The target is a DUF3850 domain-containing protein from Gammaproteobacteria, possibly a single domain of it: MKKHELKIDSILYKAVRTGVKTAEIRKDDRNYQVGDILIFSPVDNLTQKSVSPDFCCREVTHKLDGGQYGIEKGYCLLSMKNI

The starting binder is an antibody Fv, with a heavy chain (HC) and a light chain (LC): VH: QVQLPESGPRLVKPSETLSLTCSVSGESITILLVFWTWIRQHPGKGLEWIGNIRYNGAAAYSPSLKTRLTISIDTSKNQFYLRLNSATAADTAVYYCAREREPISLRDNSEPKEVVWGQGTTVTVSS VL: DIVMTQSPLSLPVTPGEPASISCRSSQSLLQNNGKSSLDWYLQKPGQSPQLLIYLASNRASGVPDRFSGSGSGTYFTLKISRVEAEDVGVYYCMQSLESPRTFGQGTKVEIK

Predicted structure:
Amino acid sequence: MKKHELKIDSILYKAVRTGVKTAEIRKDDRNYQVGDILIFSPVDNLTQKSVSPDFCCREVTHKLDGGQYGIEKGYCLLSMKNI
Amino acid sequence: QVQLPESGPRLVKPSETLSLTCSVSGESITILLVFWTWIRQHPGKGLEWIGNIRYNGAAAYSPSLKTRLTISIDTSKNQFYLRLNSATAADTAVYYCAREREPISLRDNSEPKEVVWGQGTTVTVSS
Amino acid sequence: DIVMTQSPLSLPVTPGEPASISCRSSQSLLQNNGKSSLDWYLQKPGQSPQLLIYLASNRASGVPDRFSGSGSGTYFTLKISRVEAEDVGVYYCMQSLESPRTFGQGTKVEIK
Repeated sequence: MKKHELKIDSILYKAVRTGVKTAEIRKDDRNYQVGDILIFSPVDNLTQKSVSPDFCCREVTHKLDGGQYGIEKGYCLLSMKNI
Repeated sequence: QVQLPESGPRLVKPSETLSLTCSVSGESITILLVFWTWIRQHPGKGLEWIGNIRYNGAAAYSPSLKTRLTISIDTSKNQFYLRLNSATAADTAVYYCAREREPISLRDNSEPKEVVWGQGTTVTVSS
Repeated sequence: DIVMTQSPLSLPVTPGEPASISCRSSQSLLQNNGKSSLDWYLQKPGQSPQLLIYLASNRASGVPDRFSGSGSGTYFTLKISRVEAEDVGVYYCMQSLESPRTFGQGTKVEIK
């Protein structure tokens, strides 16, 4: 089990935090695996500056590798659940 | 084990800046899931949250202090700081730093919440 | 800001008696995972506060099982099944759902 800190646009962070957003698309530069923990930190998408010290955590429940279903090769779709 | 001694001047004159240091020993200040937090307690009163900071420098402040308050972190020194400008007698309090590690709940295992407090330092703002 | 209100503010007890402290928040502390961001602290005389309960009902490490927390949303209770002399001090609830974090006023538990 690895912990991945991920910057996310603050609007999308709110959707994750409230439970509305349960999936994430990322370049698979970290070799994400089922059971890994995603730690989301909110940033302003344009400046990449942190908007608060808050964060929320999600567990990866499924990984779909790119190169299929309209997802570019080298990317992945991560399904995640609240923990 | 992790210890959080607070240090800084115990007497501050009105209009001057109240400055405190929390020195973190026993672990690196660069750690995920931790808020590095300042809390104060006025004489004979309850606890008041001042603000917190993460290792990356992202900070949040109590709205009542926000215009005078800066919390900062220096990961190379394993320290974080409180700076409160334009001190008044109303800022007289015991000041605590704290390490708040947030919990993770997993089906087969959990990482519990852990909170370590410093011993506290009394700061008096008086002529 | 979320206002935290404790009751009672003073609680004289006899050792061996149960004790109960309530905490009410001005807004729901419920997270989307069903847990509430409500912590309980004890500040014994002359000491720094110590965490007793987190997420409304989980005992922190080393906390005796005579302490229990319950509640969800906006109303929470800390119970001590049999008060001991070492349990005297001021009990605080705190919400950790959002900034600023806010404490209740404190409940002073003392031997009568």

Numbering runs sequentially along each chain rather than following an antibody scheme, and residues without an HC or LC label are the target's. Structures and outcomes are all computed, so every statement about binding is a prediction, not a measurement.

The site includes a strand surface with nonpolar Ile37, Ile39 and Ile83, charged Lys3 and Glu5, and polar Ser41 and Asn82. It extends to a loop bearing Pro53, Asp54 and Phe55, and to helical Arg17 and Thr18. At the start, the heavy chain covers much of the strand surface and the loop, while the light chain reaches Arg17, Thr18, Asp54, Asn82 and Ile83.

## Variant 1: HC Asn109 and LC Pro100

This variant has tyrosine in place of HC Asn109 (CDR-H3) and threonine in place of LC Pro100 (CDR-L3). Neither original residue touches the target consistently. The modelled interface improves, and both substitutions enter the running best.

HC Tyr109 lies against Met1, while LC Thr100 makes no lasting contact. HC Leu106 now meets Ile37, Glu59 and Ile83, though LC Arg101 loses its salt bridge to Asp54. Added nonpolar contact probably helps, but neither substitution can be credited alone.

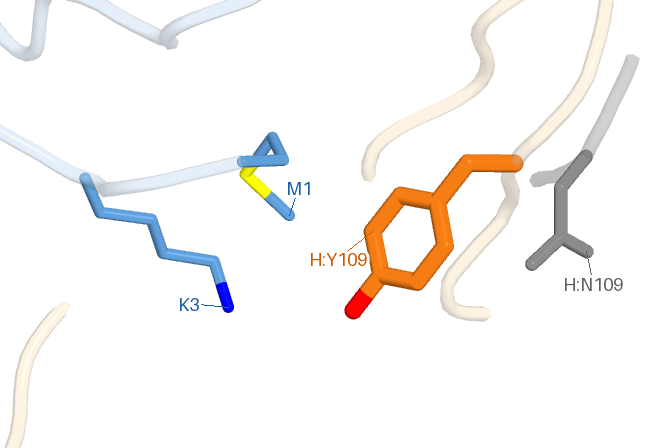
Tyrosine in place of HC Asn109 near Met1 and Lys3, with the old side chain gray, the new one orange and target residues blue. The close-ups each come from a single predicted structure, whose polar contacts are dashed; some don't hold up in repeat predictions, and the text doesn't count them.

## Variant 2: LC Asn32

Glutamine goes in place of LC Asn32 (CDR-L1), which rests on Thr18 and hydrogen-bonds to Asn82 and the backbone of Arg17 and Thr18. The modelled interface holds level, so asparagine stays.

The longer amide keeps the Asn82 bond and touches Thr18 and Gly19, but gives up the backbone bonds. A new salt bridge from LC Glu98 to Arg17 may compensate.

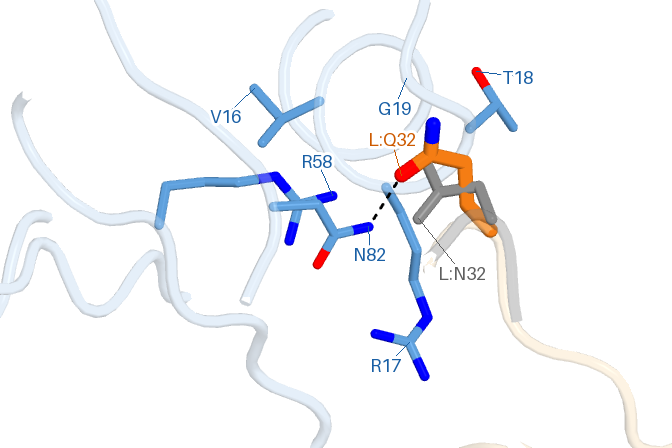
Glutamine in place of LC Asn32, with Arg17, Thr18, Gly19 and Asn82.

## Variant 3: HC Arg54

Here methionine stands in place of HC Arg54 (CDR-H2), which forms a salt bridge with Glu5, hydrogen-bonds to Ser41 and lies along Pro53 and Phe55. The modelled interface deteriorates sharply, and arginine is kept.

Methionine preserves the nonpolar contacts but neither polar one, and some light-chain contacts with Arg17 and Asn82 also vanish. The position seems to need arginine's polar tip as well as its greasy stem.

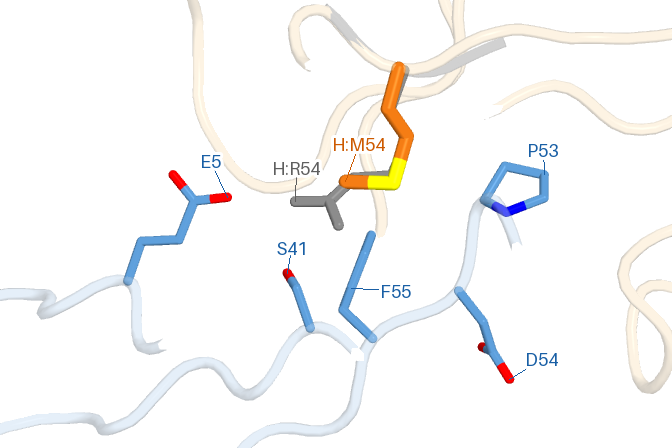
Methionine in place of HC Arg54, with Glu5, Ser41, Pro53 and Phe55.

## Variant 4: HC Phe35

HC Phe35 (CDR-H1) sits against Pro53 and Phe55. With tyrosine in its place, the modelled interface is essentially unchanged, and the running best retains phenylalanine.

The ring keeps the same partners, and tyrosine adds a hydrogen bond to the Pro53 backbone. That bond may only repay the cost of taking a hydroxyl out of water.

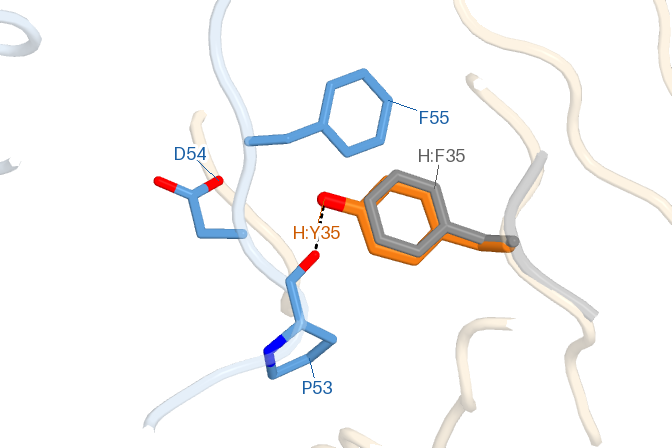
Tyrosine in place of HC Phe35, with Pro53, Asp54 and Phe55.

## Variant 5: HC Ile104

The substitution is tryptophan in place of HC Ile104 (CDR-H3), which touches Lys3 and Ile37 in the running best. A large deterioration of the modelled interface follows, so isoleucine remains.

Tryptophan reaches further, adding Met1 and Ile83. However, HC Tyr109 leaves Met1, HC Glu111 loses its salt bridge to Lys3, and HC Asn56 loses its hydrogen bond to Ser50. The bulky ring probably displaces useful neighbours.

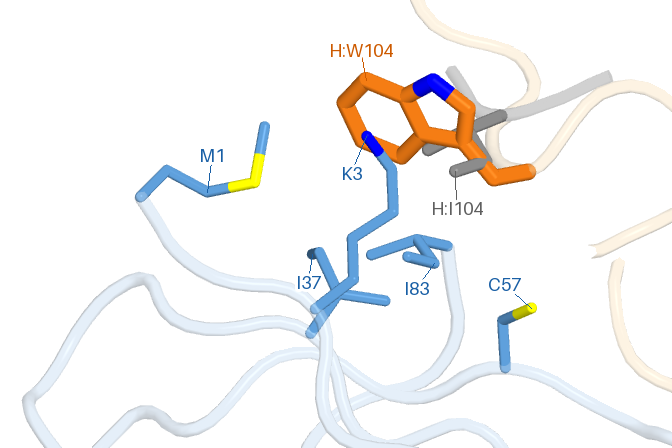
Tryptophan in place of HC Ile104, with Met1, Lys3, Ile37 and Ile83.

## Variant 6: HC Leu32

Arginine is tried in place of HC Leu32 (CDR-H1), whose side chain lies against Glu5 and Ile39. The modelled interface deteriorates, and the substitution is dropped.

Arginine forms a salt bridge with Glu5 but no longer covers Ile39, and the bond from HC Asn56 to Ser50 disappears. The charge pair apparently does not make up for these losses.

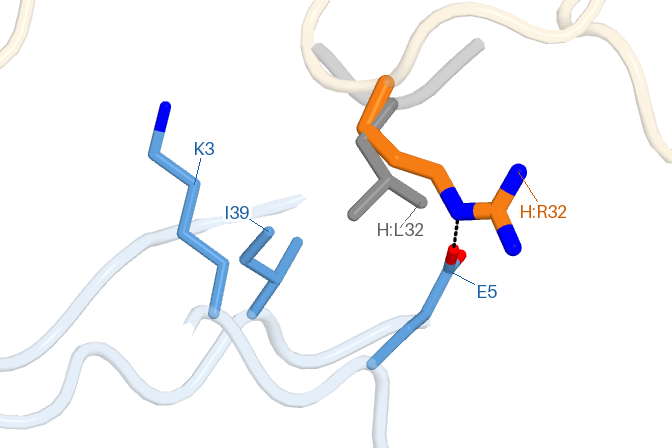
Arginine in place of HC Leu32, with Lys3, Glu5 and Ile39.

## Variant 7: HC Leu33

Next door, HC Leu33 nestles among Lys3, Ile39 and Phe55. Phenylalanine in its place makes the modelled interface deteriorate badly, and leucine stays.

The ring keeps those partners and adds Cys57. Yet HC Leu32 comes off Ile39, HC Arg54 loses its salt bridge to Glu5, and HC Tyr55 no longer rests against Glu5. A larger side chain likely pushes the surrounding loops out of position.

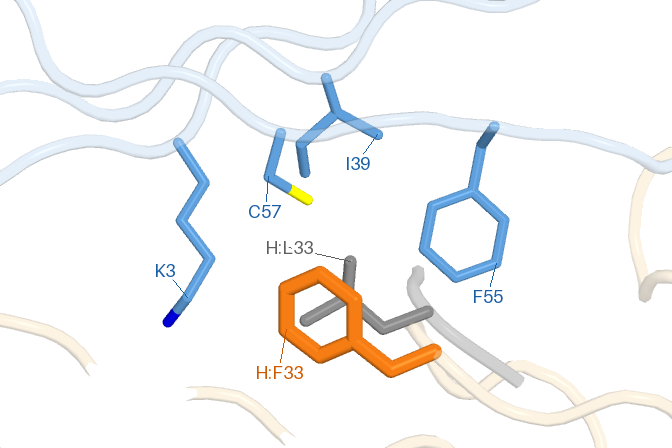
Phenylalanine in place of HC Leu33, with Lys3, Ile39, Phe55 and Cys57.

## Variant 8: HC Ala58 and HC Ala60

This variant puts phenylalanine in place of HC Ala58 and methionine in place of HC Ala60. Both CDR-H2 alanines touch Pro53. The modelled interface deteriorates severely, and neither substitution is kept.

The complex has no reliably predicted arrangement, so new contacts cannot be read. Crowding against Pro53 is plausible, but either substitution could be responsible.

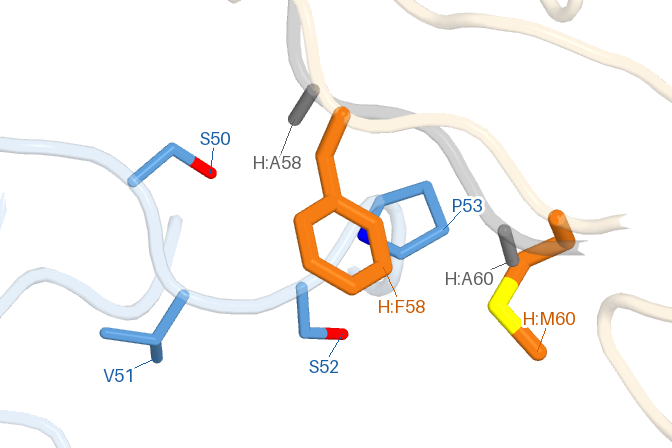
Phenylalanine in place of HC Ala58 and methionine in place of HC Ala60, with the target loop from Ser50 to Pro53.

## Variant 9: HC Phe35 and HC Ala59

Leucine goes in place of HC Phe35, the ring against Pro53 and Phe55, and glycine in place of HC Ala59 (CDR-H2), which only grazes Pro53. The modelled interface deteriorates, leaving the running best as it is.

Both new residues merely brush Pro53, and position 35 loses Phe55. CDR-H3 also brings like charges close to Lys3 and Glu59. The missing ring is a likely cause, though glycine's flexibility could contribute.

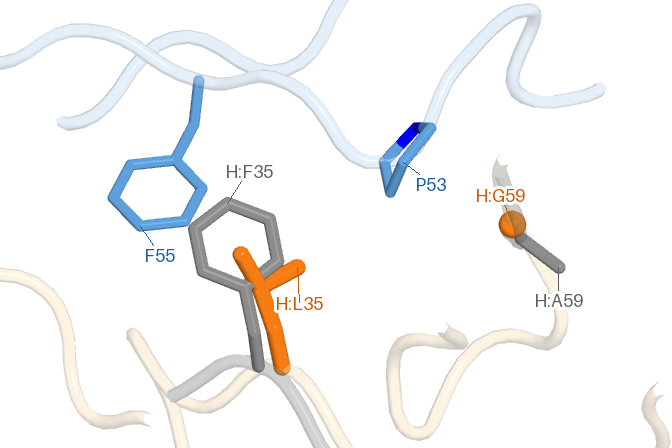
Leucine in place of HC Phe35 and glycine in place of HC Ala59, with Pro53 and Phe55.

## Variant 10: HC Leu32

Now asparagine stands in place of HC Leu32, the neighbour of Glu5 and Ile39. Little changes in the modelled interface, and leucine is retained.

Asparagine lets go of Glu5 but still touches Ile39. Together with the arginine result, this suggests that a compact side chain covering Ile39 matters more than strict hydrophobicity.

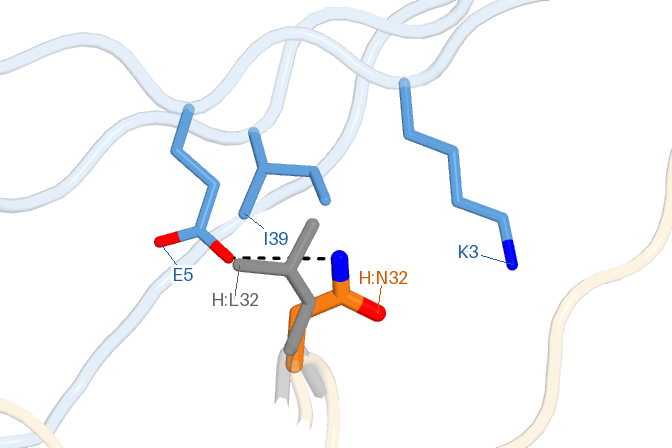
Asparagine in place of HC Leu32, with Lys3, Glu5 and Ile39.

## Variant 11: LC Glu98

LC Glu98 (CDR-L3) touches Asp54, placing two negative charges close together. With aspartate in its place, the modelled interface neither improves nor deteriorates appreciably, so glutamate stays.

Aspartate gains a salt bridge to Arg17 but remains near Asp54, and LC Ser99 loses its backbone hydrogen bond to Asp54. Gain and loss may cancel.

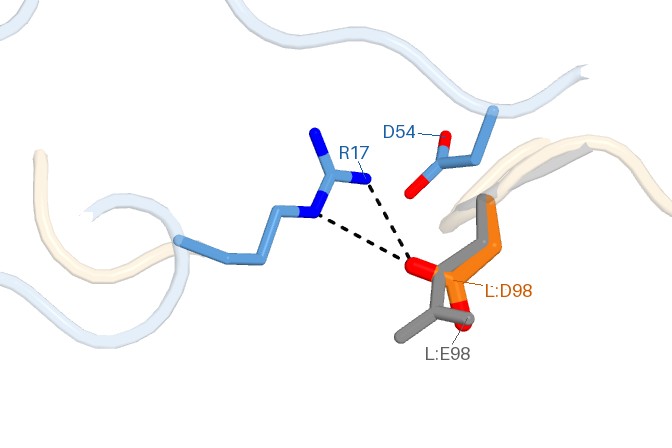
Aspartate in place of LC Glu98, with Arg17 and Asp54.

## Variant 12: HC Ala60

The only substitution is valine in place of HC Ala60, whose methyl group meets Pro53. The modelled interface deteriorates steeply, and alanine is kept.

Valine still touches Pro53, but LC Glu98 parts from Asp54 and LC Ser99 from Pro53. Even modest branching appears to pry this loop away from the light chain, consistent with the earlier variant containing methionine here.

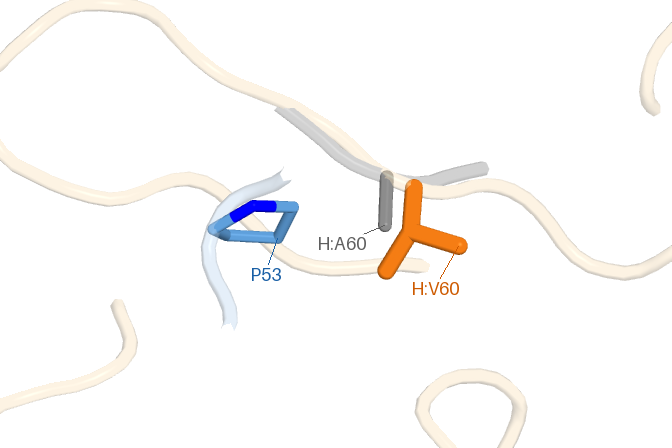
Valine in place of HC Ala60, with Pro53.

## Variant 13: HC Phe35

Glutamine is placed where HC Phe35 meets Pro53 and Phe55. The deterioration in the modelled interface is large, and phenylalanine remains.

Glutamine touches Phe55 and, like tyrosine, hydrogen-bonds to the Pro53 backbone, but it loses the nonpolar contact with that proline. LC Glu98 and LC Ser99 also lose contacts with Asp54. Across the variants at this position, an aromatic face against Pro53 and Phe55 looks like the feature that counts.

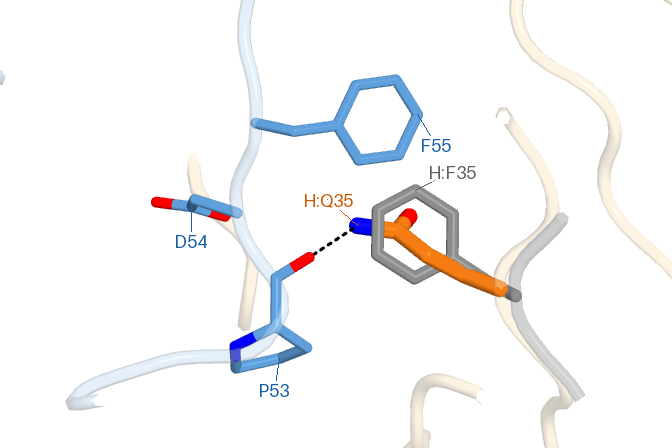
Glutamine in place of HC Phe35, with Pro53, Asp54 and Phe55.

## Variant 14: LC Asn33

This variant has tyrosine in place of LC Asn33 (CDR-L1), which lies against Asn82 and hydrogen-bonds to the Ile83 backbone. The modelled interface deteriorates, so the running best keeps asparagine.

Tyrosine touches both residues and bonds to the Asn82 backbone instead. LC Asn32 loses its bond to the Thr18 backbone, and LC Ser99 its bond to Asp54. The ring probably unsettles a polar network suited to a smaller residue.

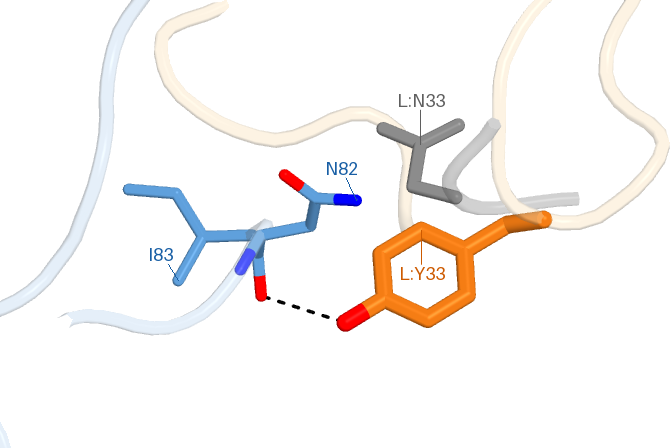
Tyrosine in place of LC Asn33, with Asn82 and Ile83.

## Variant 15: HC Ser105

HC Ser105 (CDR-H3) has only glancing contact with Ile83. With leucine in its place, the modelled interface improves, and this becomes the running best.

Leucine also just skims Ile83, while HC Leu106 leaves Glu59 and LC Ser99 loses its backbone bond to Asp54. The contacts do not explain the gain.

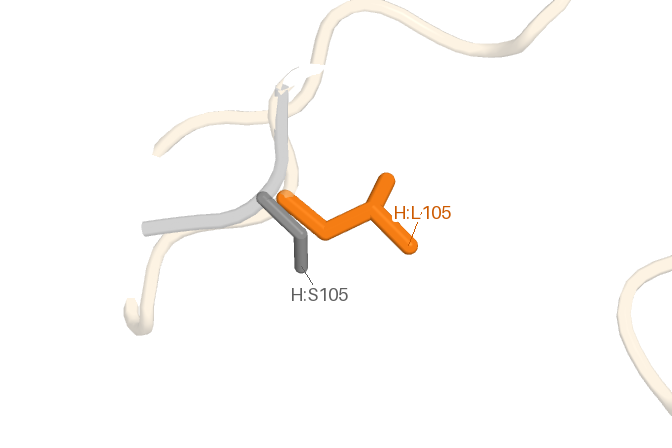
Leucine in place of HC Ser105, with no target residue close enough to be drawn.

## Variant 16: HC Ala58 and HC Glu111

Phenylalanine goes in place of HC Ala58, which touches Pro53, and asparagine in place of HC Glu111 (CDR-H3), the salt-bridge partner of Lys3. The modelled interface deteriorates heavily, and both substitutions are discarded.

The predicted arrangement is too uncertain to interpret. Both variants with HC Phe58 end this way, which casts suspicion on its bulk, but it is never tested alone and removing the charge opposite Lys3 may also matter.

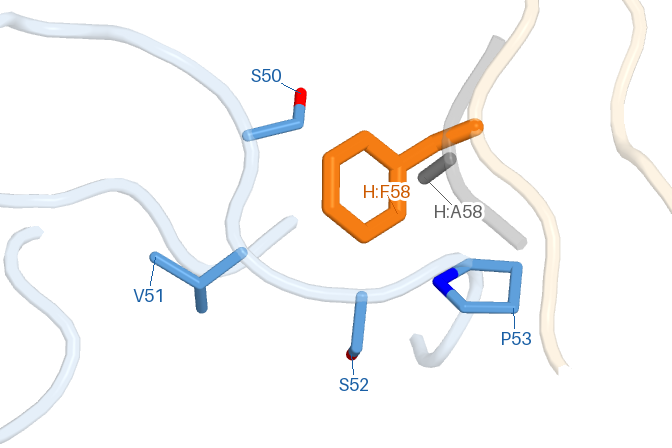
Phenylalanine in place of HC Ala58, with Ser50, Val51, Ser52 and Pro53.

## Variant 17: HC Tyr55

Lysine stands in place of HC Tyr55 (CDR-H2), which leans on Glu5 and hydrogen-bonds to it. The modelled interface improves, and lysine joins the running best.

HC Lys55 forms a salt bridge with Glu5 as HC Arg54 gives up its own, and HC Leu32 gains contact with Lys3. Position 55 may be better placed to pair with this acid. HC Arg54 still bonds to Ser41, which hints that methionine's earlier cost involved more than the salt bridge.

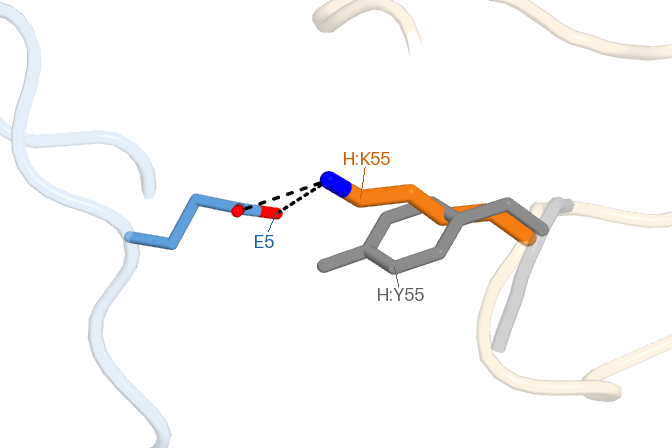
Lysine in place of HC Tyr55, with Glu5.

## The resulting design

The best design overall carries HC Lys55, HC Leu105, HC Tyr109 and LC Thr100: VH: QVQLPESGPRLVKPSETLSLTCSVSGESITILLVFWTWIRQHPGKGLEWIGNIRKNGAAAYSPSLKTRLTISIDTSKNQFYLRLNSATAADTAVYYCAREREPILLRDYSEPKEVVWGQGTTVTVSS VL: DIVMTQSPLSLPVTPGEPASISCRSSQSLLQNNGKSSLDWYLQKPGQSPQLLIYLASNRASGVPDRFSGSGSGTYFTLKISRVEAEDVGVYYCMQSLESTRTFGQGTKVEIK

Its modelled interface is confidently predicted and greatly improved over the start.

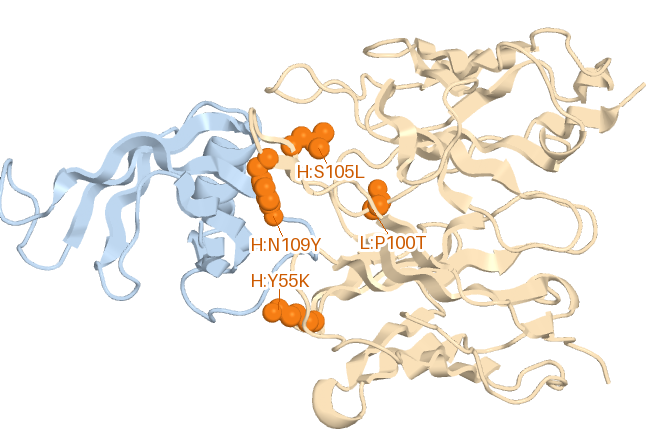
The whole final complex, with the target pale blue, the binder pale orange and side chains that differ from the start as orange spheres.

## What this target wants

The predictions favor a closely fitted heavy-chain core. Pro53 and Phe55 suit an aromatic ring at HC 35, arginine at HC 54 reaching on to Ser41, and alanine at HC 60 and probably HC 58. The surface around Lys3 and Ile39 suits moderate side chains: leucine or asparagine at HC 32, leucine at HC 33 and isoleucine at HC 104.

Around that core, the favored design pairs HC Lys55 with Glu5 and HC Glu111 with Lys3, and sets HC Leu106 against Ile37 and Ile83. Leucine at HC 105 helps for unclear reasons, while HC Tyr109, against Met1, helps as far as we know only as part of a pair with LC Thr100. Amide side chains at LC 32 and LC 33 suit the polar edge at Thr18, Asn82 and the Ile83 backbone.

The predictions argue against added bulk at HC 33, HC 60, HC 104 and LC 33, and against removing the ring at HC 35 or the polar tip at HC 54. An extra salt bridge or hydrogen bond is not expected to help when it costs the nonpolar fit or dislodges neighbouring contacts.